The binder covers a mostly helical surface of a Paracoccus response regulator, where a patch of isoleucines lies among charged side chains, many of them acidic.

Target sequence: MFSPLQQQDVRLPHKTALVDAGHCPCILIVEDEPIIAIDLRIIFHEHGYDVLGPATSVDMALRLLNRARPDVAVLDANLRGQTIAPVAERLQSLQIPFFLSSAYEAAQLQTVKVLANVENVQKPIEESRLLAAARRALGST

Starting design, an 80-residue minibinder: RHRNRGLSAKERKRILKKELRELFAAMAKANKEGSAKRRIKEDQDFVIDFIDNIPDDDDDLFDQLEDLLKRRWRIFLRNQ

The two are predicted to dock like this:
């Protein structure tokens, strides 16, 4: 039985952050293609992330960022009908690292200042490249 | 080739939910040897809600999700 209450932004205490000497990172996913969003949730969940979102629009992503602070974000630069720049600008102002998952090539991303030097994991998504990009964004070596 | 295309949307949804629950149960079993329990139930419920809302005539969406679950199963089993 699925409860609508599970979609409420209720922060529950978590006792697991220190067991393996590590914090469970939280990743914001901004992706409007539902099959890709589901795939990303499964990938990051399997690898120890808490998932915020997925947000399917700029407005939803900004509302989530008003209510919670992820450790890293993955942004689809190809949100249909929307530019991702406002989300990227908000993440910069919050000092939250992010990377892109898009079909765009580097030359296309250079035309938007906030995206110009941001790592892009080019679609189609490969799990190992995606996870490595998240680690680099978090500052891990 | 998509084996379930001849079935009703209700049957396709039931099979998808069964396969999803089996995948998340397998992931939860593997994670019992890890550090801490994940929020597997929230992630499972998200996908189940998506399945329940697939339009009945959207064969492409059914096909894509079936293909996704097959691929995630294959990768999960390879990593064991």
């Amino acid at each position: 039985m699925f409860s609508p209450l599970q979609q409420q932004d209720v922060r529950l205490p978590h006792k697991t952050a220190l067991v393996d000497a590590g914090h469970c990172p939280c990743i914001l996913i901004v992706e409007d293609e539902p099959i890709i969003a589901i795939d990303l949730r499964i990938i990051f969940h399997e690898h120890g992330y808490d998932v915020l979102g997925p947000a399917t629009s700029v407005d939803m992503a900004l509302r989530l960022l008003n209510r919670a602070r992820p450790d890293v974000a993955v942004l689809d630069a190809n949100l249909r009908g929307q530019t991702i720049a406002p989300v990227a600008e908000r993440l910069q102002s919050l000092q939250i690292p992010f990377f892109l998952s898009s079909a765009y090539e580097a030359a296309q991303l250079q035309t938007v200042k906030v995206l110009a030097n941001v790592e892009n994991v080019q679609k189609p998504i490969e799990e190992s490249r995606l996870l490595a990009a998240a680690r680099r964004a978090l500052g891990s070596t | 080739r998509h084996r379930n295309r001849g079935l009703s949307a209700k049957e396709r949804k039931r099979i998808l939910k069964k396969e999803l629950r089996e995948l998340f149960a397998a992931m939860a079993k593997a994670n019992k040897e890890g550090s801490a329990k994940r929020r597997i139930k929230e992630d499972q419920d998200f996908v189940i809600d998506f399945i329940d809302n697939i339009p009945d005539d959207d064969d492409d969406l059914f096909d894509q999700l079936e293909d996704l679950l097959k691929r995630r199963w294959r990768i999960f089993l390879r990593n064991q």

All structures and outcomes here come from computed models of the interface, not from measurements. Binder helices 2 and 3 make most of the starting contacts, with help from helix 1. Every change is made to the binder, and each trial is built on and compared with the running best.

Trial 1. Suppose I40S, K41S and L68D are introduced. In helix 2, I40 touches target H45 and K41 has no partner; in helix 3, L68 rests on target I38 and D39. What happens to binding?

Prediction: Binding decreases. The pose shifts, S40 loses target H45, and D68 lies against target I35 near E33. An acid beside a nonpolar patch and a like charge is probably unfavorable.

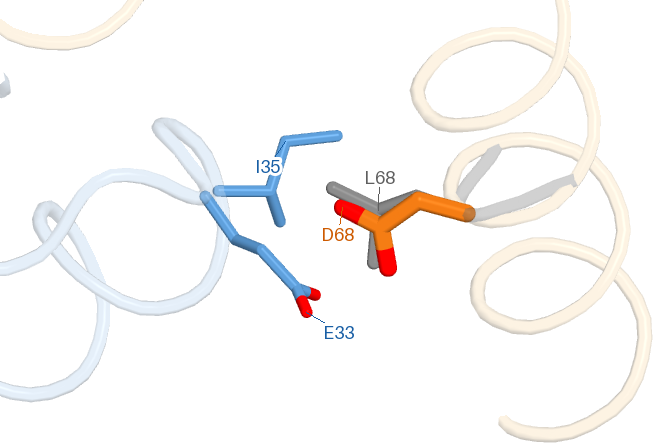
L68D with target E33 and I35, old binder overlaid on the new pose (old side chain gray, new orange, target blue). Only one of the repeated predictions is pictured each time, with dashes for its possible hydrogen bonds; the text goes by what most predictions agree on, which may be fewer bonds.

Trial 2. Binder D45 has no steady contact, and I75 grazes target E127. True or false: D45Q with I75N would cost some binding.

Prediction: False; binding is roughly retained. N75 forms a hydrogen bond to target E127 without evident benefit, and neither change is kept.

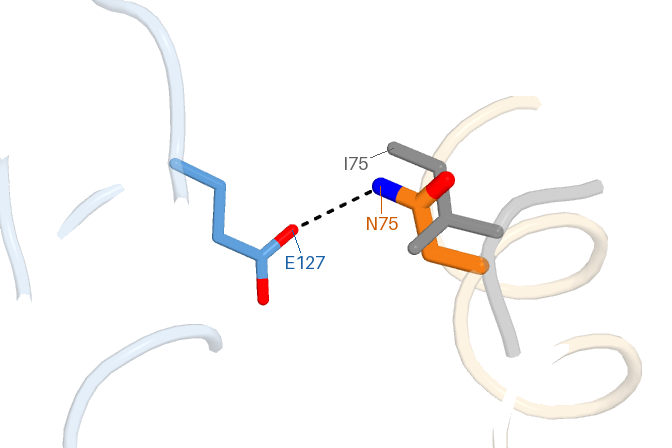
I75N with target E127.

Trial 3. Neither Q44 in helix 2 nor N79 in helix 3 steadily touches the target. What is the impact of Q44K and N79R on binding strength?

Prediction: Binding strength increases, making this the running best. R79 forms salt bridges with target E46 and E127 and a hydrogen bond to H47. K44 finds no partner, and binder I40 leaves target H45. Added positive charge plausibly suits this acidic surface, though neither change is tested alone.

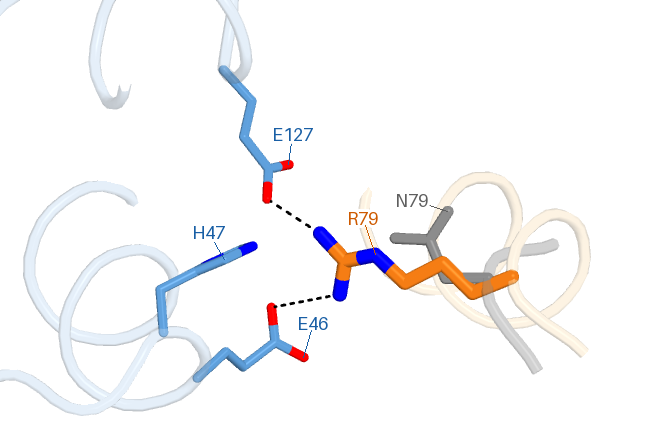
N79R with target E46, H47 and E127.

Trial 4. A28R alters a helix 1 position without contacts, while R79N removes the arginine reaching target E46, H47 and E127. In which direction do they push binding?

Prediction: Nowhere much, so the running best stands. Neither new residue holds the target. The contacts do not explain why losing the bridges costs so little, which cautions against crediting R79 alone for the previous gain.

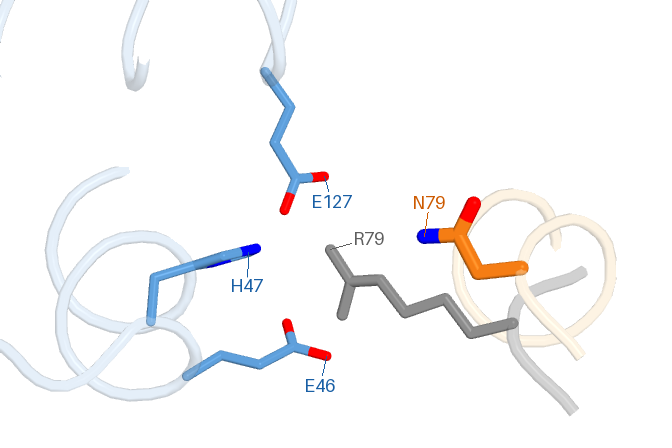
R79N with target E46, H47 and E127.

Trial 5. Binder M27 touches target E46, D43 bonds with target R41 and H45, and R72 bridges target D39, E46 and E127 while touching I43. What happens to binding with M27F, D43L and R72N?

Prediction: Binding decreases sharply, and no reliable pose emerges. Removing charge pairs from both helix 2 and helix 3 is a likely cause.

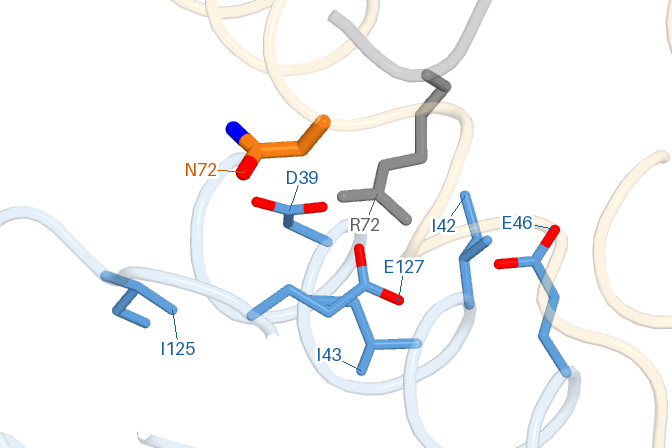
R72N overlaid on the earlier pose, with target D39, E46 and E127.

Trial 6. Binder M27 rests against target E46, and V47 against target I38. True or false: M27Y with V47W would cost some binding.

Prediction: True, some is lost. Y27 hydrogen-bonds to target E46, W47 spans target I38 and I42, and binder R38 bridges target D50. However, binder D43 and R72 lose their packing against target R41 and I43, respectively, so the bulky rings may disturb the fit.

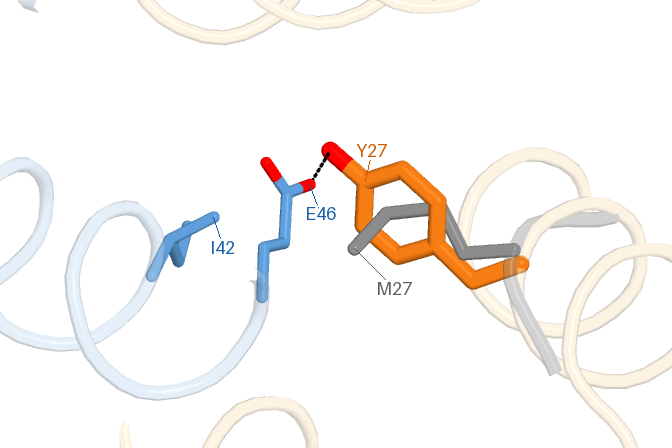
M27Y with target I42 and E46, old binder overlaid on the new pose.

Trial 7. R39 in helix 2 touches target H45 and bridges D50, while binder I75 grazes target E127. How do R39L and I75F affect binding strength?

Prediction: It is essentially unaffected, and neither is kept. L39 retains target H45 but loses the bridge, and F75 settles against target E127, perhaps offsetting that loss.

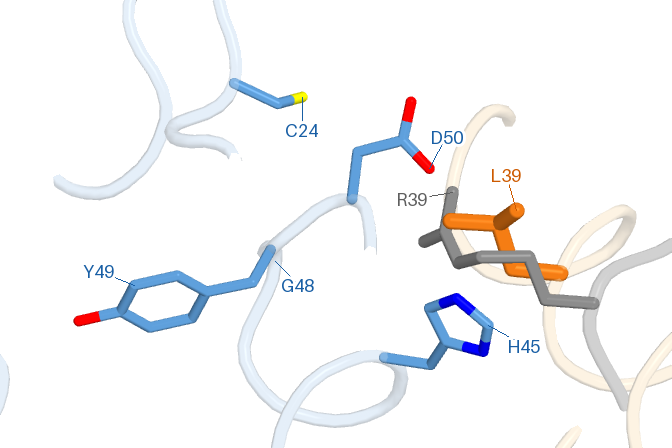
R39L with target H45, Y49 and D50.

Trial 8. Binder M27 touches target E46, R71 bridges target D39, and R72 meets target D39, I43, E46 and E127. Which way do M27Y, R71K and R72N push binding?

Prediction: Downward. K71 preserves its bridge, but Y27 only brushes target E46 and N72 hardly reaches target I42. Losing R72's salt bridges probably contributes.

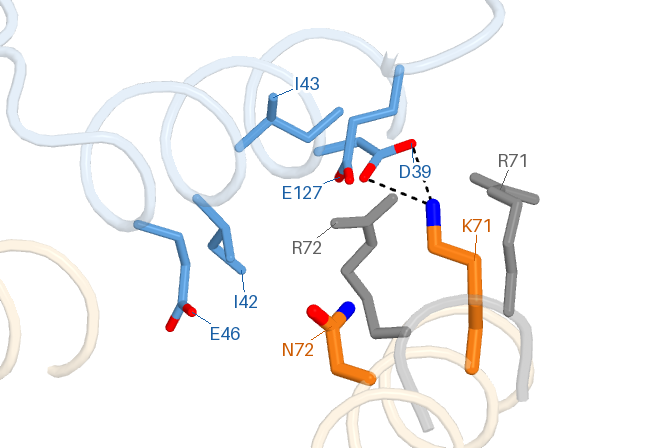
R72N and R71K with target D39, I42, E46 and E127.

Trial 9. Suppose A28M, S35A and F46Y are introduced. Of the old residues, only F46 in helix 2 touches the target, at I38 and R41. What happens to binding?

Prediction: Binding increases, and all three join the running best. Y46 keeps both partners and adds target P54; M28 and A35 make no steady contact. Binder R39 gains target Y49, while R72 loses target I43. Tyrosine's longer reach may help, although the other changes could act by favoring helices.

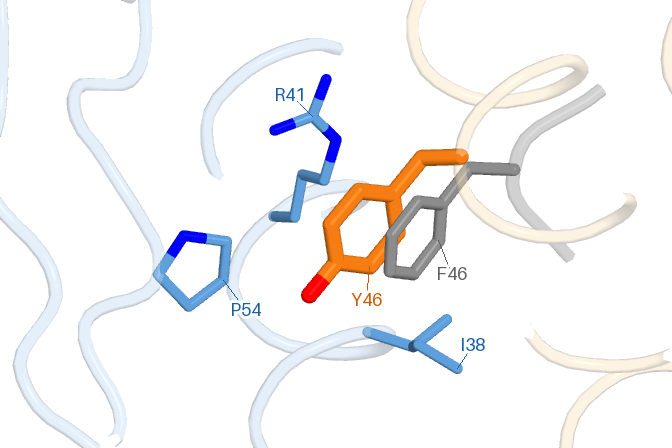
F46Y with target I38, R41 and P54.

Trial 10. Binder R39 lies along target H45, G48 and Y49, bonding to the Y49 backbone and bridging D50. Binder R72 meets target D39, I42, E46 and E127. True or false: R39I with R72N would cost some binding.

Prediction: True, and the loss is large, with no dependable pose. Neither neutral replacement can form salt bridges, so two separate anchors probably fail together.

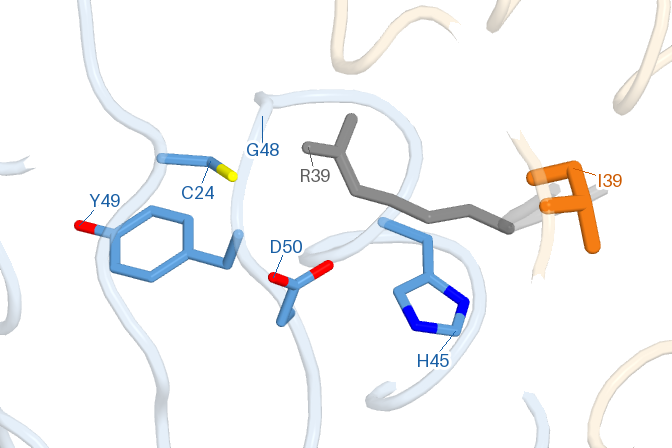
R39I overlaid on the earlier pose, with target H45, G48, Y49 and D50.

Trial 11. N4 in a loop, R14 in helix 1 and R74 in helix 3 all lack steady target contacts. What is the impact of N4R, R14K and R74N?

Prediction: Binding strength is about the same, presumably because the replacements also stay clear of the target. None is kept.

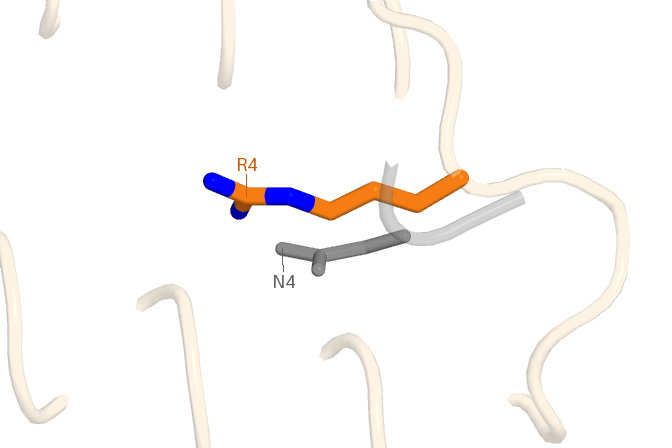
N4R, with no target residue near enough to draw.

Trial 12. Binder R72 bridges target D39, E46 and E127 and touches I42, while I75 skims target E127. In which direction do R72T and I75K push binding?

Prediction: It stays about level, and the running best stands. T72 loses its contacts, but K75 bridges target E46 and E127. A positive charge one helical turn away apparently compensates.

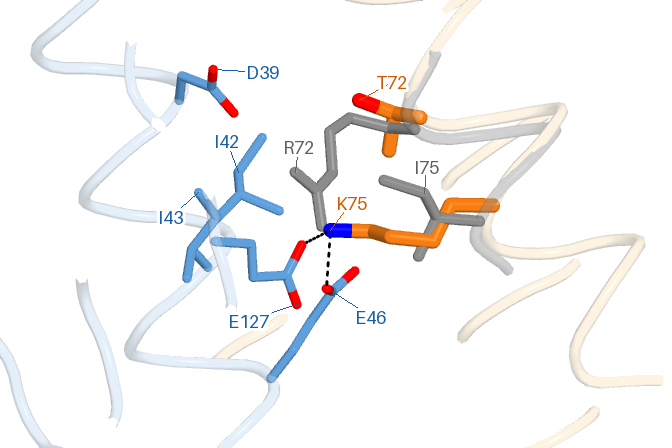
R72T and I75K with target D39, E46 and E127.

Trial 13. In helix 2, R39 holds target H45, G48, Y49 and D50; D43 meets target R41, I42 and H45; and Y46 covers target I38, R41 and P54. What happens to binding with R39Q, D43E and Y46W?

Prediction: Binding decreases. E43 and W46 keep the same partners, but Q39 retains only target H45 and a hydrogen bond to D50. Binder E42 now lies near target D50, and R72 loses its bridge to target E46 while gaining I43. Poorer charge matching is a plausible reason.

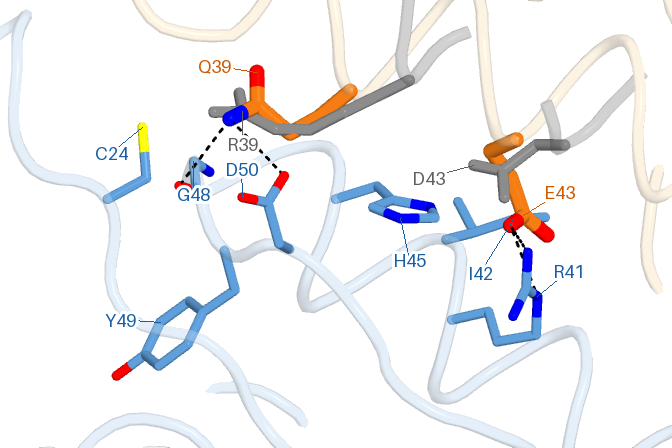
R39Q and D43E with target R41, H45 and D50.

Trial 14. In helix 3, Q64 touches target I35, L68 covers target I35, I38 and D39, and R79 bridges target E46 and E127. True or false: Q64R, L68K and R79L would cost some binding.

Prediction: True, a great deal is lost, and the binder cannot be placed with confidence. The likely mismatch runs both ways: charges face isoleucines, and a leucine faces acids.

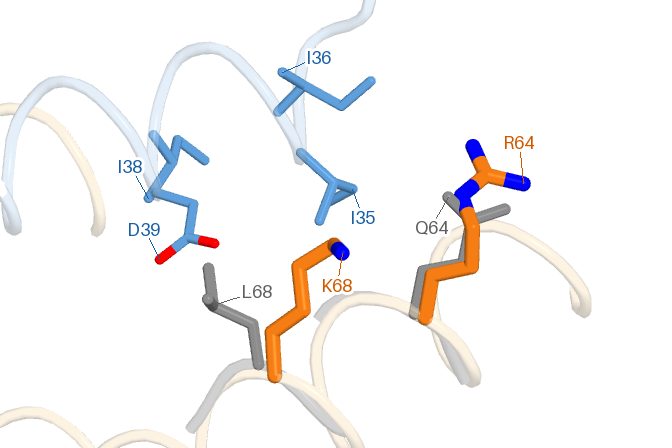
L68K and Q64R overlaid on the earlier pose, with target I35, I36, I38 and D39.

Trial 15. In helix 1, L23 has no steady partner and M27 leans on target E46. How do L23F and M27K affect binding strength?

Prediction: It increases, and both enter the running best. K27 still lies against target E46 and adds a salt bridge, while F23 stays off the target. Binder R39 gains a hydrogen bond to the target G48 backbone, and F24 leaves target I42. Lysine plausibly helps by combining methionine's reach with a complementary charge.

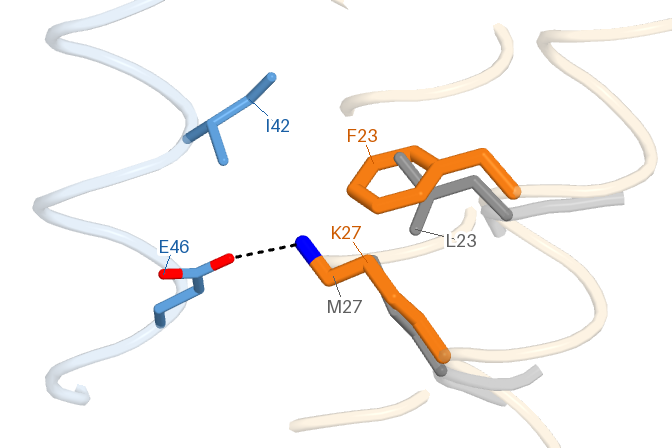
M27K and L23F with target I42 and E46.

Trial 16. Binder Y46 covers target I38, R41 and P54; F50 covers target P34, I35 and I38; and R72 meets target D39, I42, E46 and E127. Which way do Y46W, F50Y and R72E push binding?

Prediction: Steeply downward. The rings keep their partners, except that Y50 loses target I35. E72 puts a negative charge beside target D39 and E46, and this switch from attraction to repulsion probably dominates.

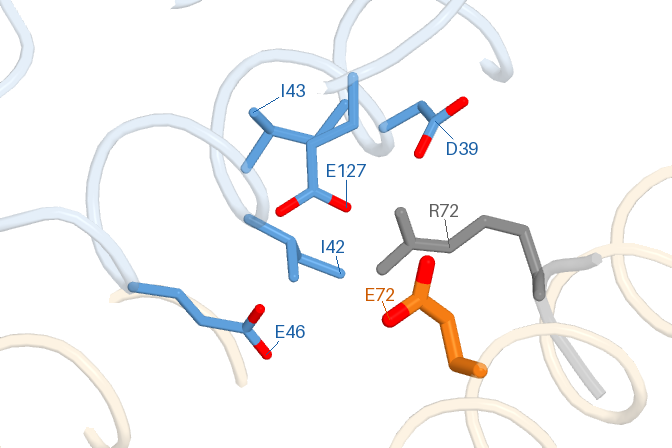
R72E with target D39, E46 and E127.

Trial 17. Suppose R39Y and D43H are introduced. R39 bonds to target D50 and the G48 and Y49 backbone, and D43 to target R41 and H45. What happens to binding?

Prediction: Binding decreases greatly. Y39 merely touches target E46, and H43 target I42 and H45. Binder K27 and R38 lose their bridges to target E46 and D50. New packing by binder F50 on target A37 and T56, and by I54 on target P34, seemingly cannot replace the polar network.

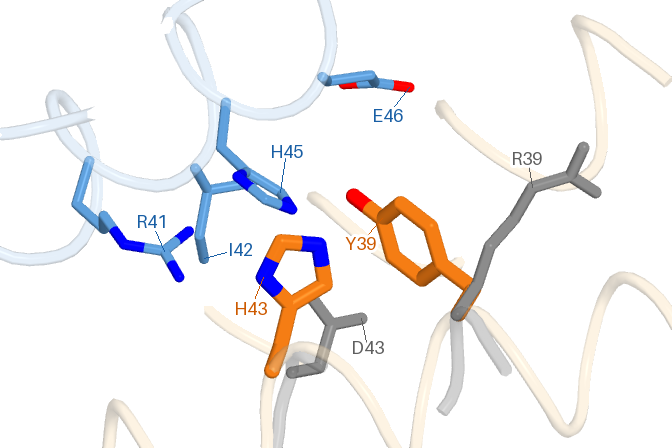
R39Y and D43H with target R41, I42, H45 and E46, old binder overlaid on the new pose.

Trial 18. D45 and D49 in helix 2 have no lasting target contacts. True or false: D45E with D49S would cost some binding.

Prediction: False; binding is about the same, probably because neither replacement engages the target. Neither is kept.

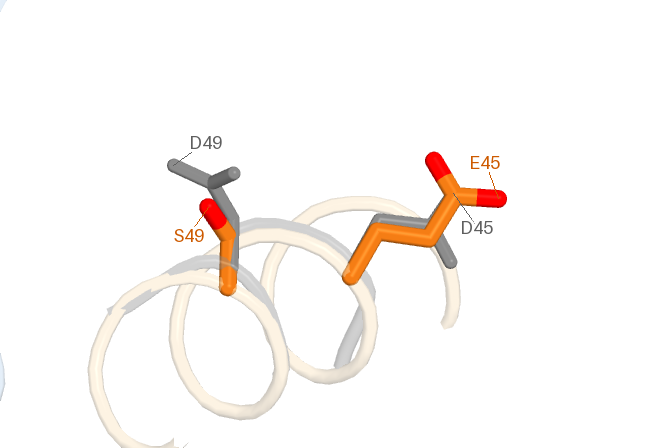
D45E and D49S, with no target residue near enough to draw.

Trial 19. Binder K27 lies against and bridges target E46, and L65 in helix 3 touches target I35. What is the impact of K27R and L65F?

Prediction: Binding strength is largely unaffected, so the running best stands. R27 keeps the bridge, F65 adds target I38, and binder D43 loses target I42. Both changes preserve the kind of side chain, which may be what matters.

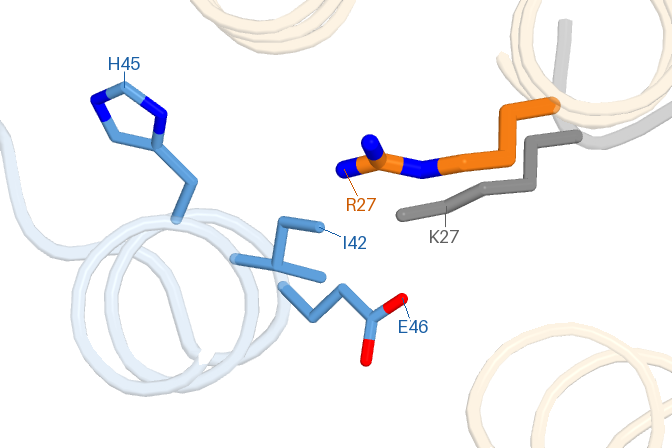
K27R with target I42, H45 and E46.

The overall best comes from trial 15 and carries L23F, M27K, A28M, S35A, Q44K, F46Y and N79R. It is predicted to bind far better than the start, with a confidently modelled interface.

Final sequence: RHRNRGLSAKERKRILKKELREFFAAKMKANKEGAAKRRIKEDKDYVIDFIDNIPDDDDDLFDQLEDLLKRRWRIFLRRQ

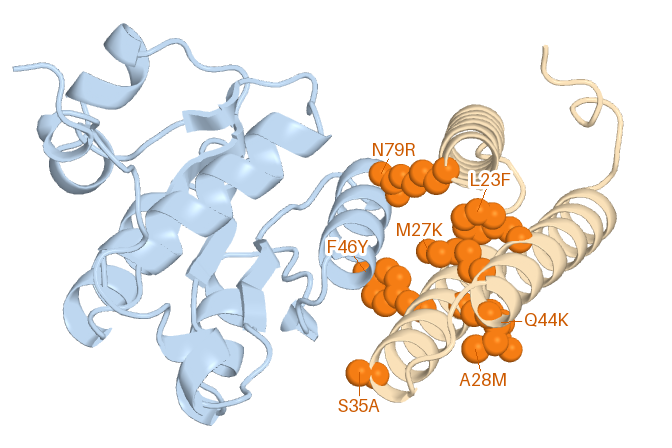
The final complex, target pale blue and binder pale orange, with changed side chains as orange spheres.

The predictions favor a nonpolar core ringed by matched charges. Binder V47, F50, L61, L65 and L68 cover target P34, I35 and I38, and an aromatic ring at binder position 46, tyrosine in the best design, reaches target R41 and P54. Long positive side chains at binder positions 27, 71, 72 and 79 meet target D39, E46 and E127, and a lysine at 75 may stand in for R72. On helix 2, R38 and R39 pair with target D50, while acidic D43 holds target R41 and H45.

Some variants tolerate losing one of binder R39, R72 or R79, but those removing several charged anchors fare much worse. The models also argue against a charge at binder position 68, an acid at 72, and bulky rings at 27 and 47 together, though each appears only in a trial with several changes.